Designing a minibinder against the C-terminal domain of GstB

The target is the C-terminal domain of GstB, a glutathione S-transferase from Escherichia coli. The site is mostly helical, with nonpolar side chains flanked by charged and polar ones.

Target sequence: SPARRAEAEKWMDWANQTLSNAHRGILMGLVRTPPEERDQAAIDASCKECDALFALLDAELAKVKWFSGDEFGVGDIAIAPFIYNLFNVGLTWTPRPNLQRWYQQLTERPAVRKVVMIPVS

Starting binder, 64 residues: ERKEEENRIIFLMTYKIMRLLVAEPSDSKEETLYVIRKLRRMFPPKTPEQEEAYEEVEREARAR

The predicted pose of the binder on its target:
């Protein structure tokens, strides 16, 4: 439907701009750069930005089961690969219970396990 | 080289999104293709490998 497509585009645009920019320092620093060459200041800045975004996502998930509403959808698909990577690069995050609940439910899906839950690269 | 690595990160995320769109068919074929093509416009392929990946996913979406 037009309303559902508009909502999906908003989440997809947000993920590919805001979340992508925030998470890039972590992936560049911890995954694509040898430990002896890491830019710790860039990693720390990325962590701070991502934590702020996790707080926003957690607040949203207090109101809805999925980013797409009552059912899993495009909004969740757009966000899922970013959250998986951030949760699987060896960092410790502030507990965000609604985001953690969403992530638990996400990882139970066979398609997510097959496509998203592969070693971070 | 740093920009190439950043582009590779962006493409891998985009590819995972597209593969999920096809594997979790919550929308019509036409809506799935629309989103895939929007992503391709936002993040144009920079290598033949990336171009083939977009074509693969579009082909899979059409076959549904």
């Amino acid at each position: 439907s037009p309303a559902r497509r508009a909502e999906a585009e908003k989440w997809m645009d947000w993920a590919n701009q805001t979340l992508s920019n925030a998470h890039r320092g972590i992936l560049m620093g911890l995954v694509r750069t040898p430990p002896e060459e890491r830019d710790q200041a860039a990693i720390d800045a990325s962590c701070k930005e991502c934590d702020a975004l996790f707080a926003l996502l957690d607040a949203e998930l207090a109101k809805v089961k999925w980013f797409s509403g009552d059912e899993f959808g495009v909004g969740d698909i757009a966000i899922a690969p970013f959250i998986y990577n951030l949760f699987n690069v060896g960092l410790t995050w502030t507990p965000r219970p609604n985001l953690q609940r969403w992530y638990q439910q996400l990882t139970e899906r066979p398609a997510v396990r097959k496509v998203v839950m592969i070693p971070v690269s | 080289e740093r920009k190439e690595e950043e582009n590779r990160i962006i493409f891998l995320m985009t590819y995972k999104i597209m593969r999920l769109l096809v594997a979790e068919p919550s929308d019509s074929k036409e809506e799935t293709l629309y989103v895939i093509r929007k992503l391709r416009r936002m993040f144009p392929p920079k290598t033949p490998e990336q171009e083939e990946a977009y074509e693969e996913v579009e082909r899979e979406a059409r076959a549904r």

All structures and outcomes here are computed predictions, with no measurements behind them. Each step mutates the incumbent, the best design so far, and is judged against it. Only improvements are carried forward.

The first step puts tryptophan in place of Asp27, a binder loop residue that forms a salt bridge with target Arg4. This is predicted to impair binding. The ring settles against target Val74, while binder Leu21 loses that contact and binder Glu31 takes over the bridge. The bulky indole may be crowding its neighbours.

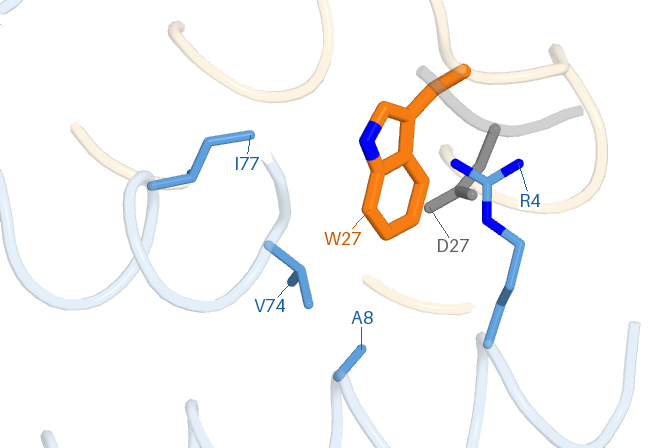
Tryptophan in place of Asp27, with the old side chain gray, the new one orange, and target Arg4, Ala8, Val74 and Ile77 blue. In every panel, a dashed line is a polar contact in that particular model; some don't hold up in repeat predictions, and the text doesn't count them.

Next comes arginine in place of Lys38, which pairs with target Glu9 and Asp13 from the binder's second helix. Predicted binding is essentially unchanged. Arginine bridges only to Asp13, so its broader charged group apparently adds nothing.

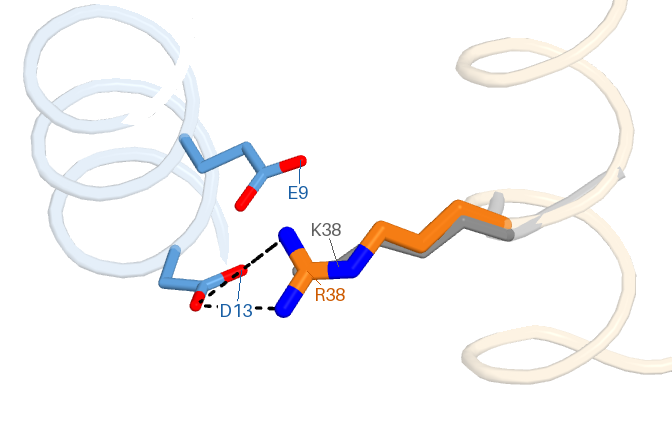
Arginine in place of Lys38, beside target Glu9 and Asp13.

In the binder's first helix, Leu20 nestles among target Ile77, Ala111, Val112, Val115 and Val116. With tryptophan in its place, the design is predicted to bind much more weakly. The ring loses Ala111 but reaches target Phe72, Ala80 and Leu106. Touching more residues need not mean fitting better, and it is probably too large for this pocket.

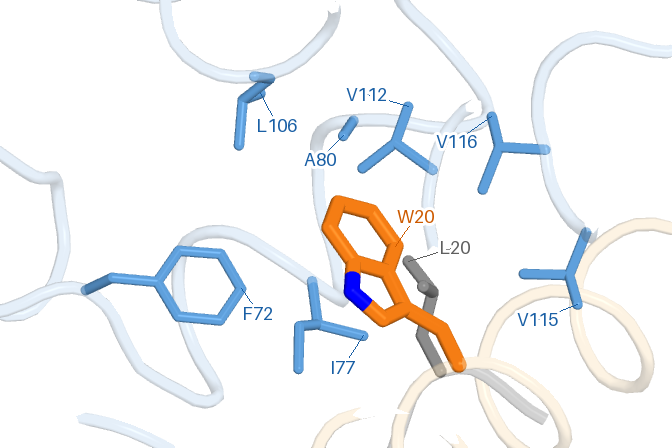
Tryptophan in place of Leu20, among target Phe72, Ile77, Leu106 and Val112.

Isoleucine in place of Leu20 alters the same pocket residue without changing its size. This too is predicted to diminish binding sharply. Isoleucine loses target Ala111 and Val112, perhaps because it branches nearer the backbone. Together, the two mutations suggest that the pocket selects for shape as well as nonpolar character.

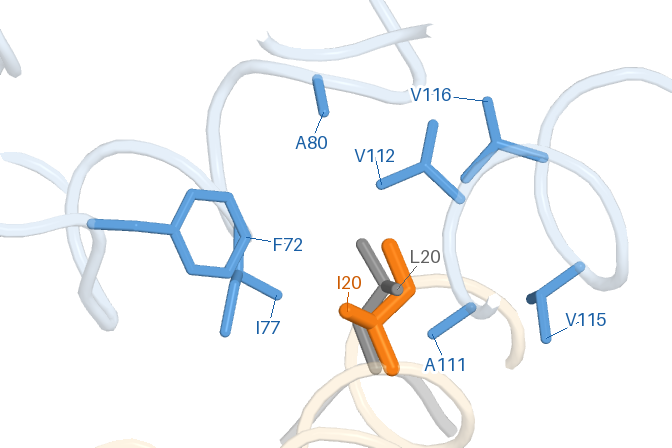
Isoleucine in place of Leu20, among target Ile77, Ala111, Val112, Val115 and Val116.

The next mutation is asparagine in place of Phe43, a binder loop residue resting against target Asn16. It is predicted to improve binding and joins the incumbent. The new amide hydrogen-bonds to Asn16, which binder Met42 now also touches. A polar partner likely suits this target residue better than a phenyl ring does.

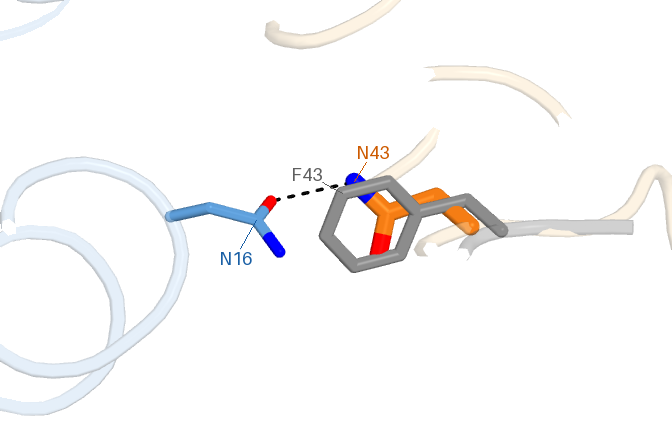
Asparagine in place of Phe43, beside target Asn16.

On the second helix, binder Val35 only grazes target Met12 and Val74. Tyrosine in its place is predicted to boost binding, and this design becomes the incumbent. The ring lies against both residues and reaches target Arg5 and Ala8, probably filling space that valine left empty.

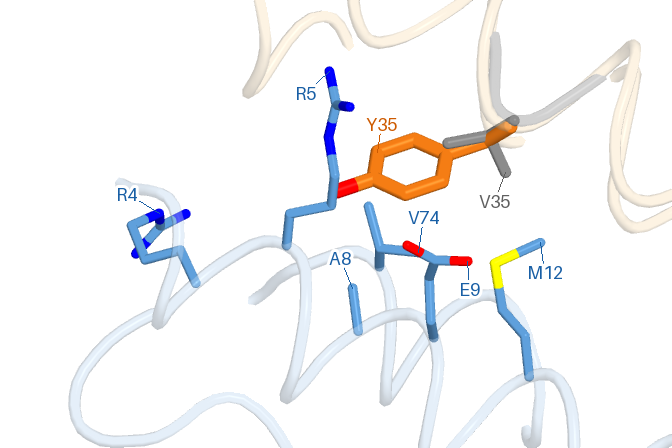
Tyrosine in place of Val35, with target Arg5, Ala8, Met12 and Val74.

Tryptophan in place of Tyr35 then enlarges the ring making those contacts. Predicted binding holds level, so tyrosine stays. Tryptophan keeps the same partners and adds target Glu9, suggesting that either aromatic fills the space adequately.

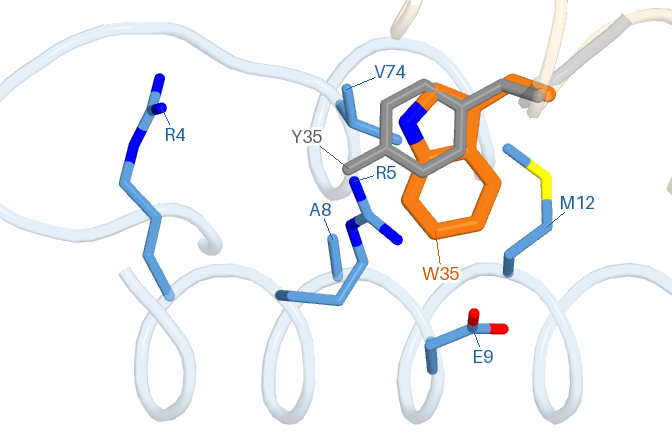
Tryptophan in place of Tyr35, with target Arg5, Ala8, Glu9, Met12 and Val74.

Two first-helix mutations come together: tryptophan in place of Glu6, which touches target Arg24 and Met28, and isoleucine in place of Arg19, which touches target Val115. The pair is predicted to leave binding about where it was. Both positions keep their partners, and tryptophan adds target His23. Extra nonpolar surface seems to offer little here, though the two effects are not separated.

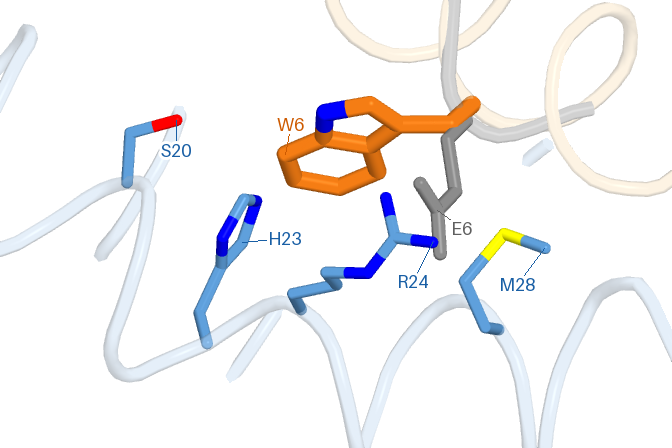
Tryptophan in place of Glu6, near target His23, Arg24 and Met28.

Binder Tyr34, on the second helix, lies against target Arg5 and Glu9 and hydrogen-bonds to the latter. With tryptophan in its place, the design is predicted to bind about as tightly. The packing survives without the hydrogen bond, which implies that the bond contributes little.

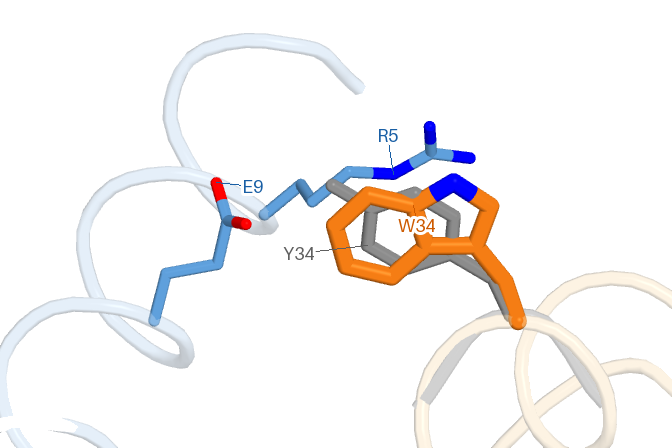
Tryptophan in place of Tyr34, beside target Arg5 and Glu9.

The following step puts phenylalanine in place of Lys16, a first-helix residue touching target Pro81 and Ile118. No real change in binding is predicted. The ring meets the same residues, so lysine's hydrocarbon stem may already supply the useful contact.

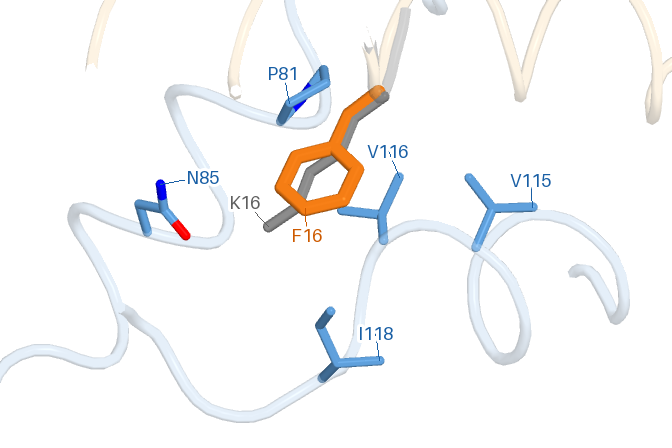
Phenylalanine in place of Lys16, near target Pro81, Val116 and Ile118.

In the incumbent, binder Lys38 leans on target Glu9 and Met12 and bridges to target Glu9 and Asp13. Isoleucine in its place is predicted to be neutral for binding. It retains the packing and gives up both bridges. Salt bridges often barely repay the cost of taking charges out of water, which may be the case here.

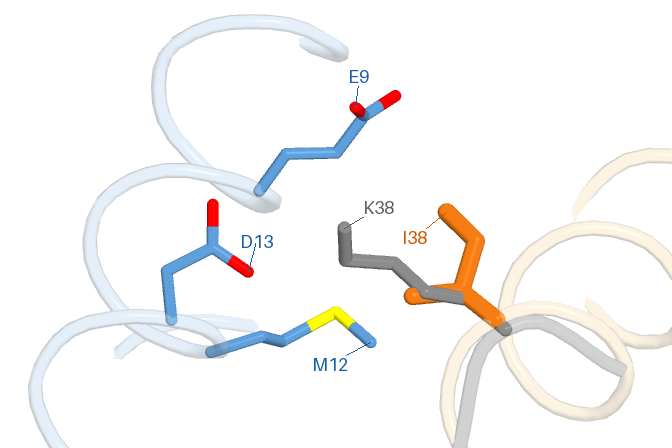
Isoleucine in place of Lys38, with target Glu9, Met12 and Asp13.

Back on the first helix, binder Arg8 touches target Arg32, bringing two positive charges close. Leucine in its place leaves predicted binding much the same. The contact persists without the like charge, so the repulsion was probably mild.

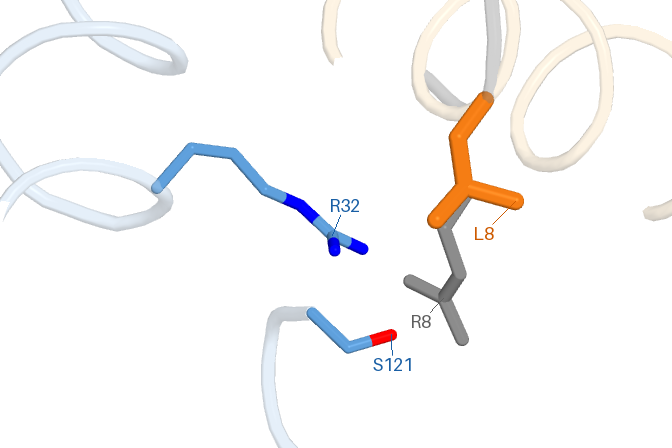
Leucine in place of Arg8, near target Arg32 and Ser121.

Glutamate in place of Arg19 reverses the charge of the binder residue lying against target Val115. Binding is predicted to stay similar. Glutamate touches the valine just as arginine and isoleucine do, suggesting a contact indifferent to charge.

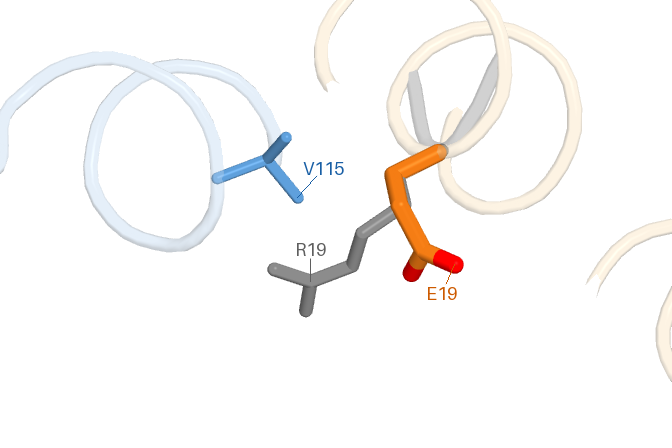
Glutamate in place of Arg19, beside target Val115.

Another step puts glutamate in place of Tyr34, the binder ring beside target Arg5 and Glu9. The variant is predicted to bind on a par with the incumbent. It loses Glu9 but forms a salt bridge with Arg5, plausibly an even trade at a tolerant position.

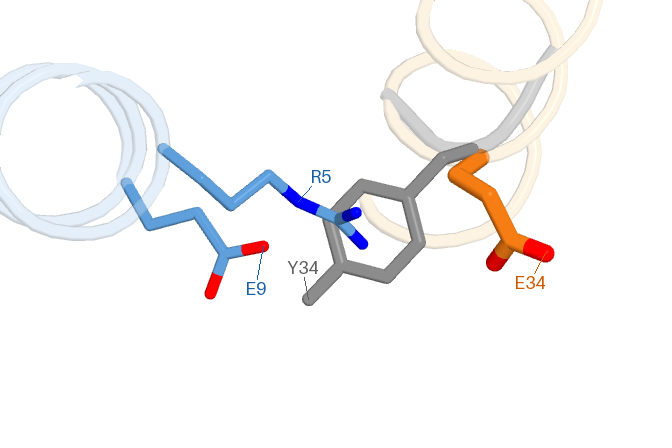
Glutamate in place of Tyr34, beside target Arg5 and Glu9.

The next step combines glutamate in place of Leu12, on the first helix, with leucine in place of Asp27, in the loop. Leu12 only brushes target Ser121, and Asp27 by now has just marginal contact with target Arg4 and Val74. This design is predicted to bind more tightly and becomes the incumbent. Binder Glu12 forms a salt bridge with target Arg32, which binder Arg8 no longer approaches. Binder Leu27 sits against target Val74 and Ile77 and, unlike the earlier tryptophan, leaves binder Leu21 its contact with Val74. The charge pairing, the compact nonpolar contact or both could be responsible.

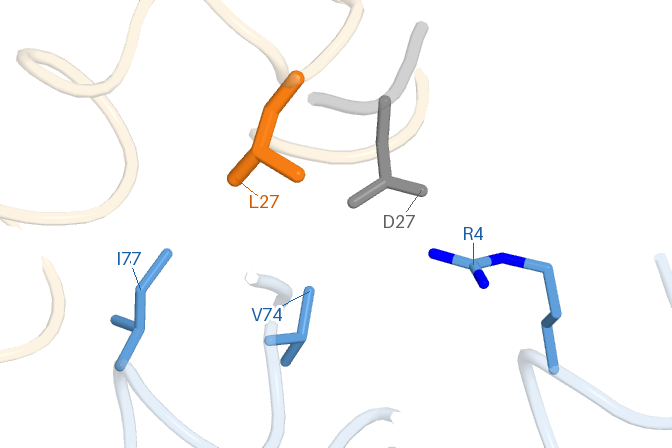
Leucine in place of Asp27, with target Arg4, Val74 and Ile77.

The first helix then receives phenylalanine in place of Glu5 and isoleucine in place of Ala23. Glu5 touches target Met28 and bridges to target Arg32, while Ala23 scarcely reaches target Ala111 and Val115. The pair is predicted to impair binding. Phenylalanine keeps both neighbours but cannot form the bridge, and isoleucine meets target Ala111, Lys114 and Val115. Binder Ile9, Ile10 and Lys16 also lose contacts. The missing bridge or a nudged helix may explain the result, but neither mutation can be singled out.

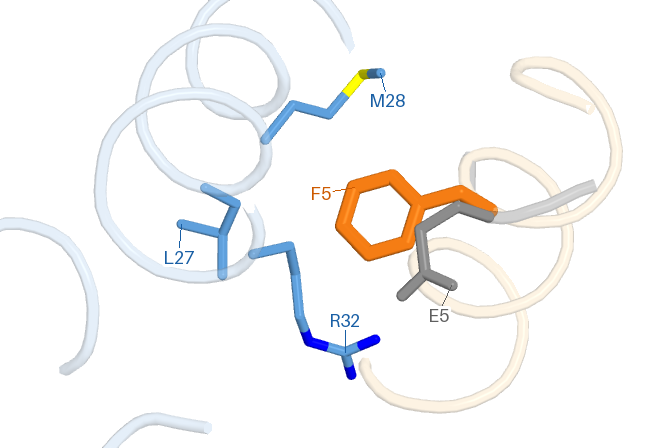
Phenylalanine in place of Glu5, near target Leu27, Met28 and Arg32.

The best design overall carries glutamate in place of Leu12, leucine in place of Asp27, tyrosine in place of Val35 and asparagine in place of Phe43. It is predicted to bind far more tightly than the start, and its interface is modelled with confidence.

Final binder: ERKEEENRIIFEMTYKIMRLLVAEPSLSKEETLYYIRKLRRMNPPKTPEQEEAYEEVEREARAR

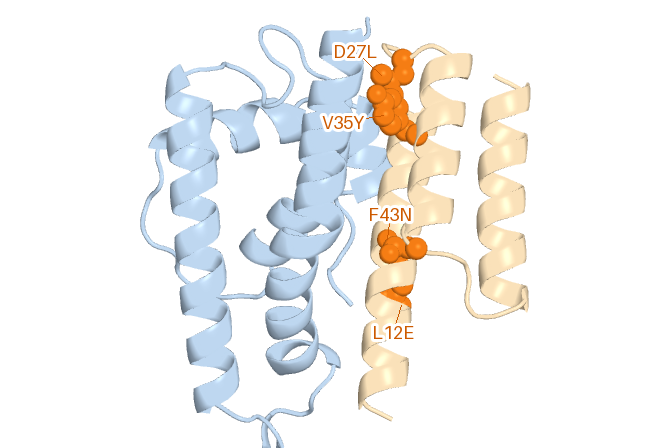
The final complex, with the target pale blue, the binder pale orange and the side chains that differ from the start as orange spheres.

For this target, the predictions favor a well-fitted nonpolar core with matched polar partners around it. Binder position 20 is the most sensitive one tested and prefers leucine in the pocket by target Ile77 and Val112. Binder Ile9, Met13, Ile17 and Leu21 extend that nonpolar face, although none is varied here. Position 35 favors a large aromatic against target Met12 and Val74, and position 43 a small hydrogen-bonding partner for target Asn16. On the less direct evidence of paired mutations, the predictions also favor glutamates at binder positions 5 and 12 around target Arg32, leucine at 27 and a small residue at 23.

Binder positions 6, 8, 16, 19, 34 and 38 tolerate the replacements tried without predicted gain. The changes to avoid are extra bulk or branching near the backbone at 20, tryptophan at 27, and phenylalanine at 5 combined with isoleucine at 23.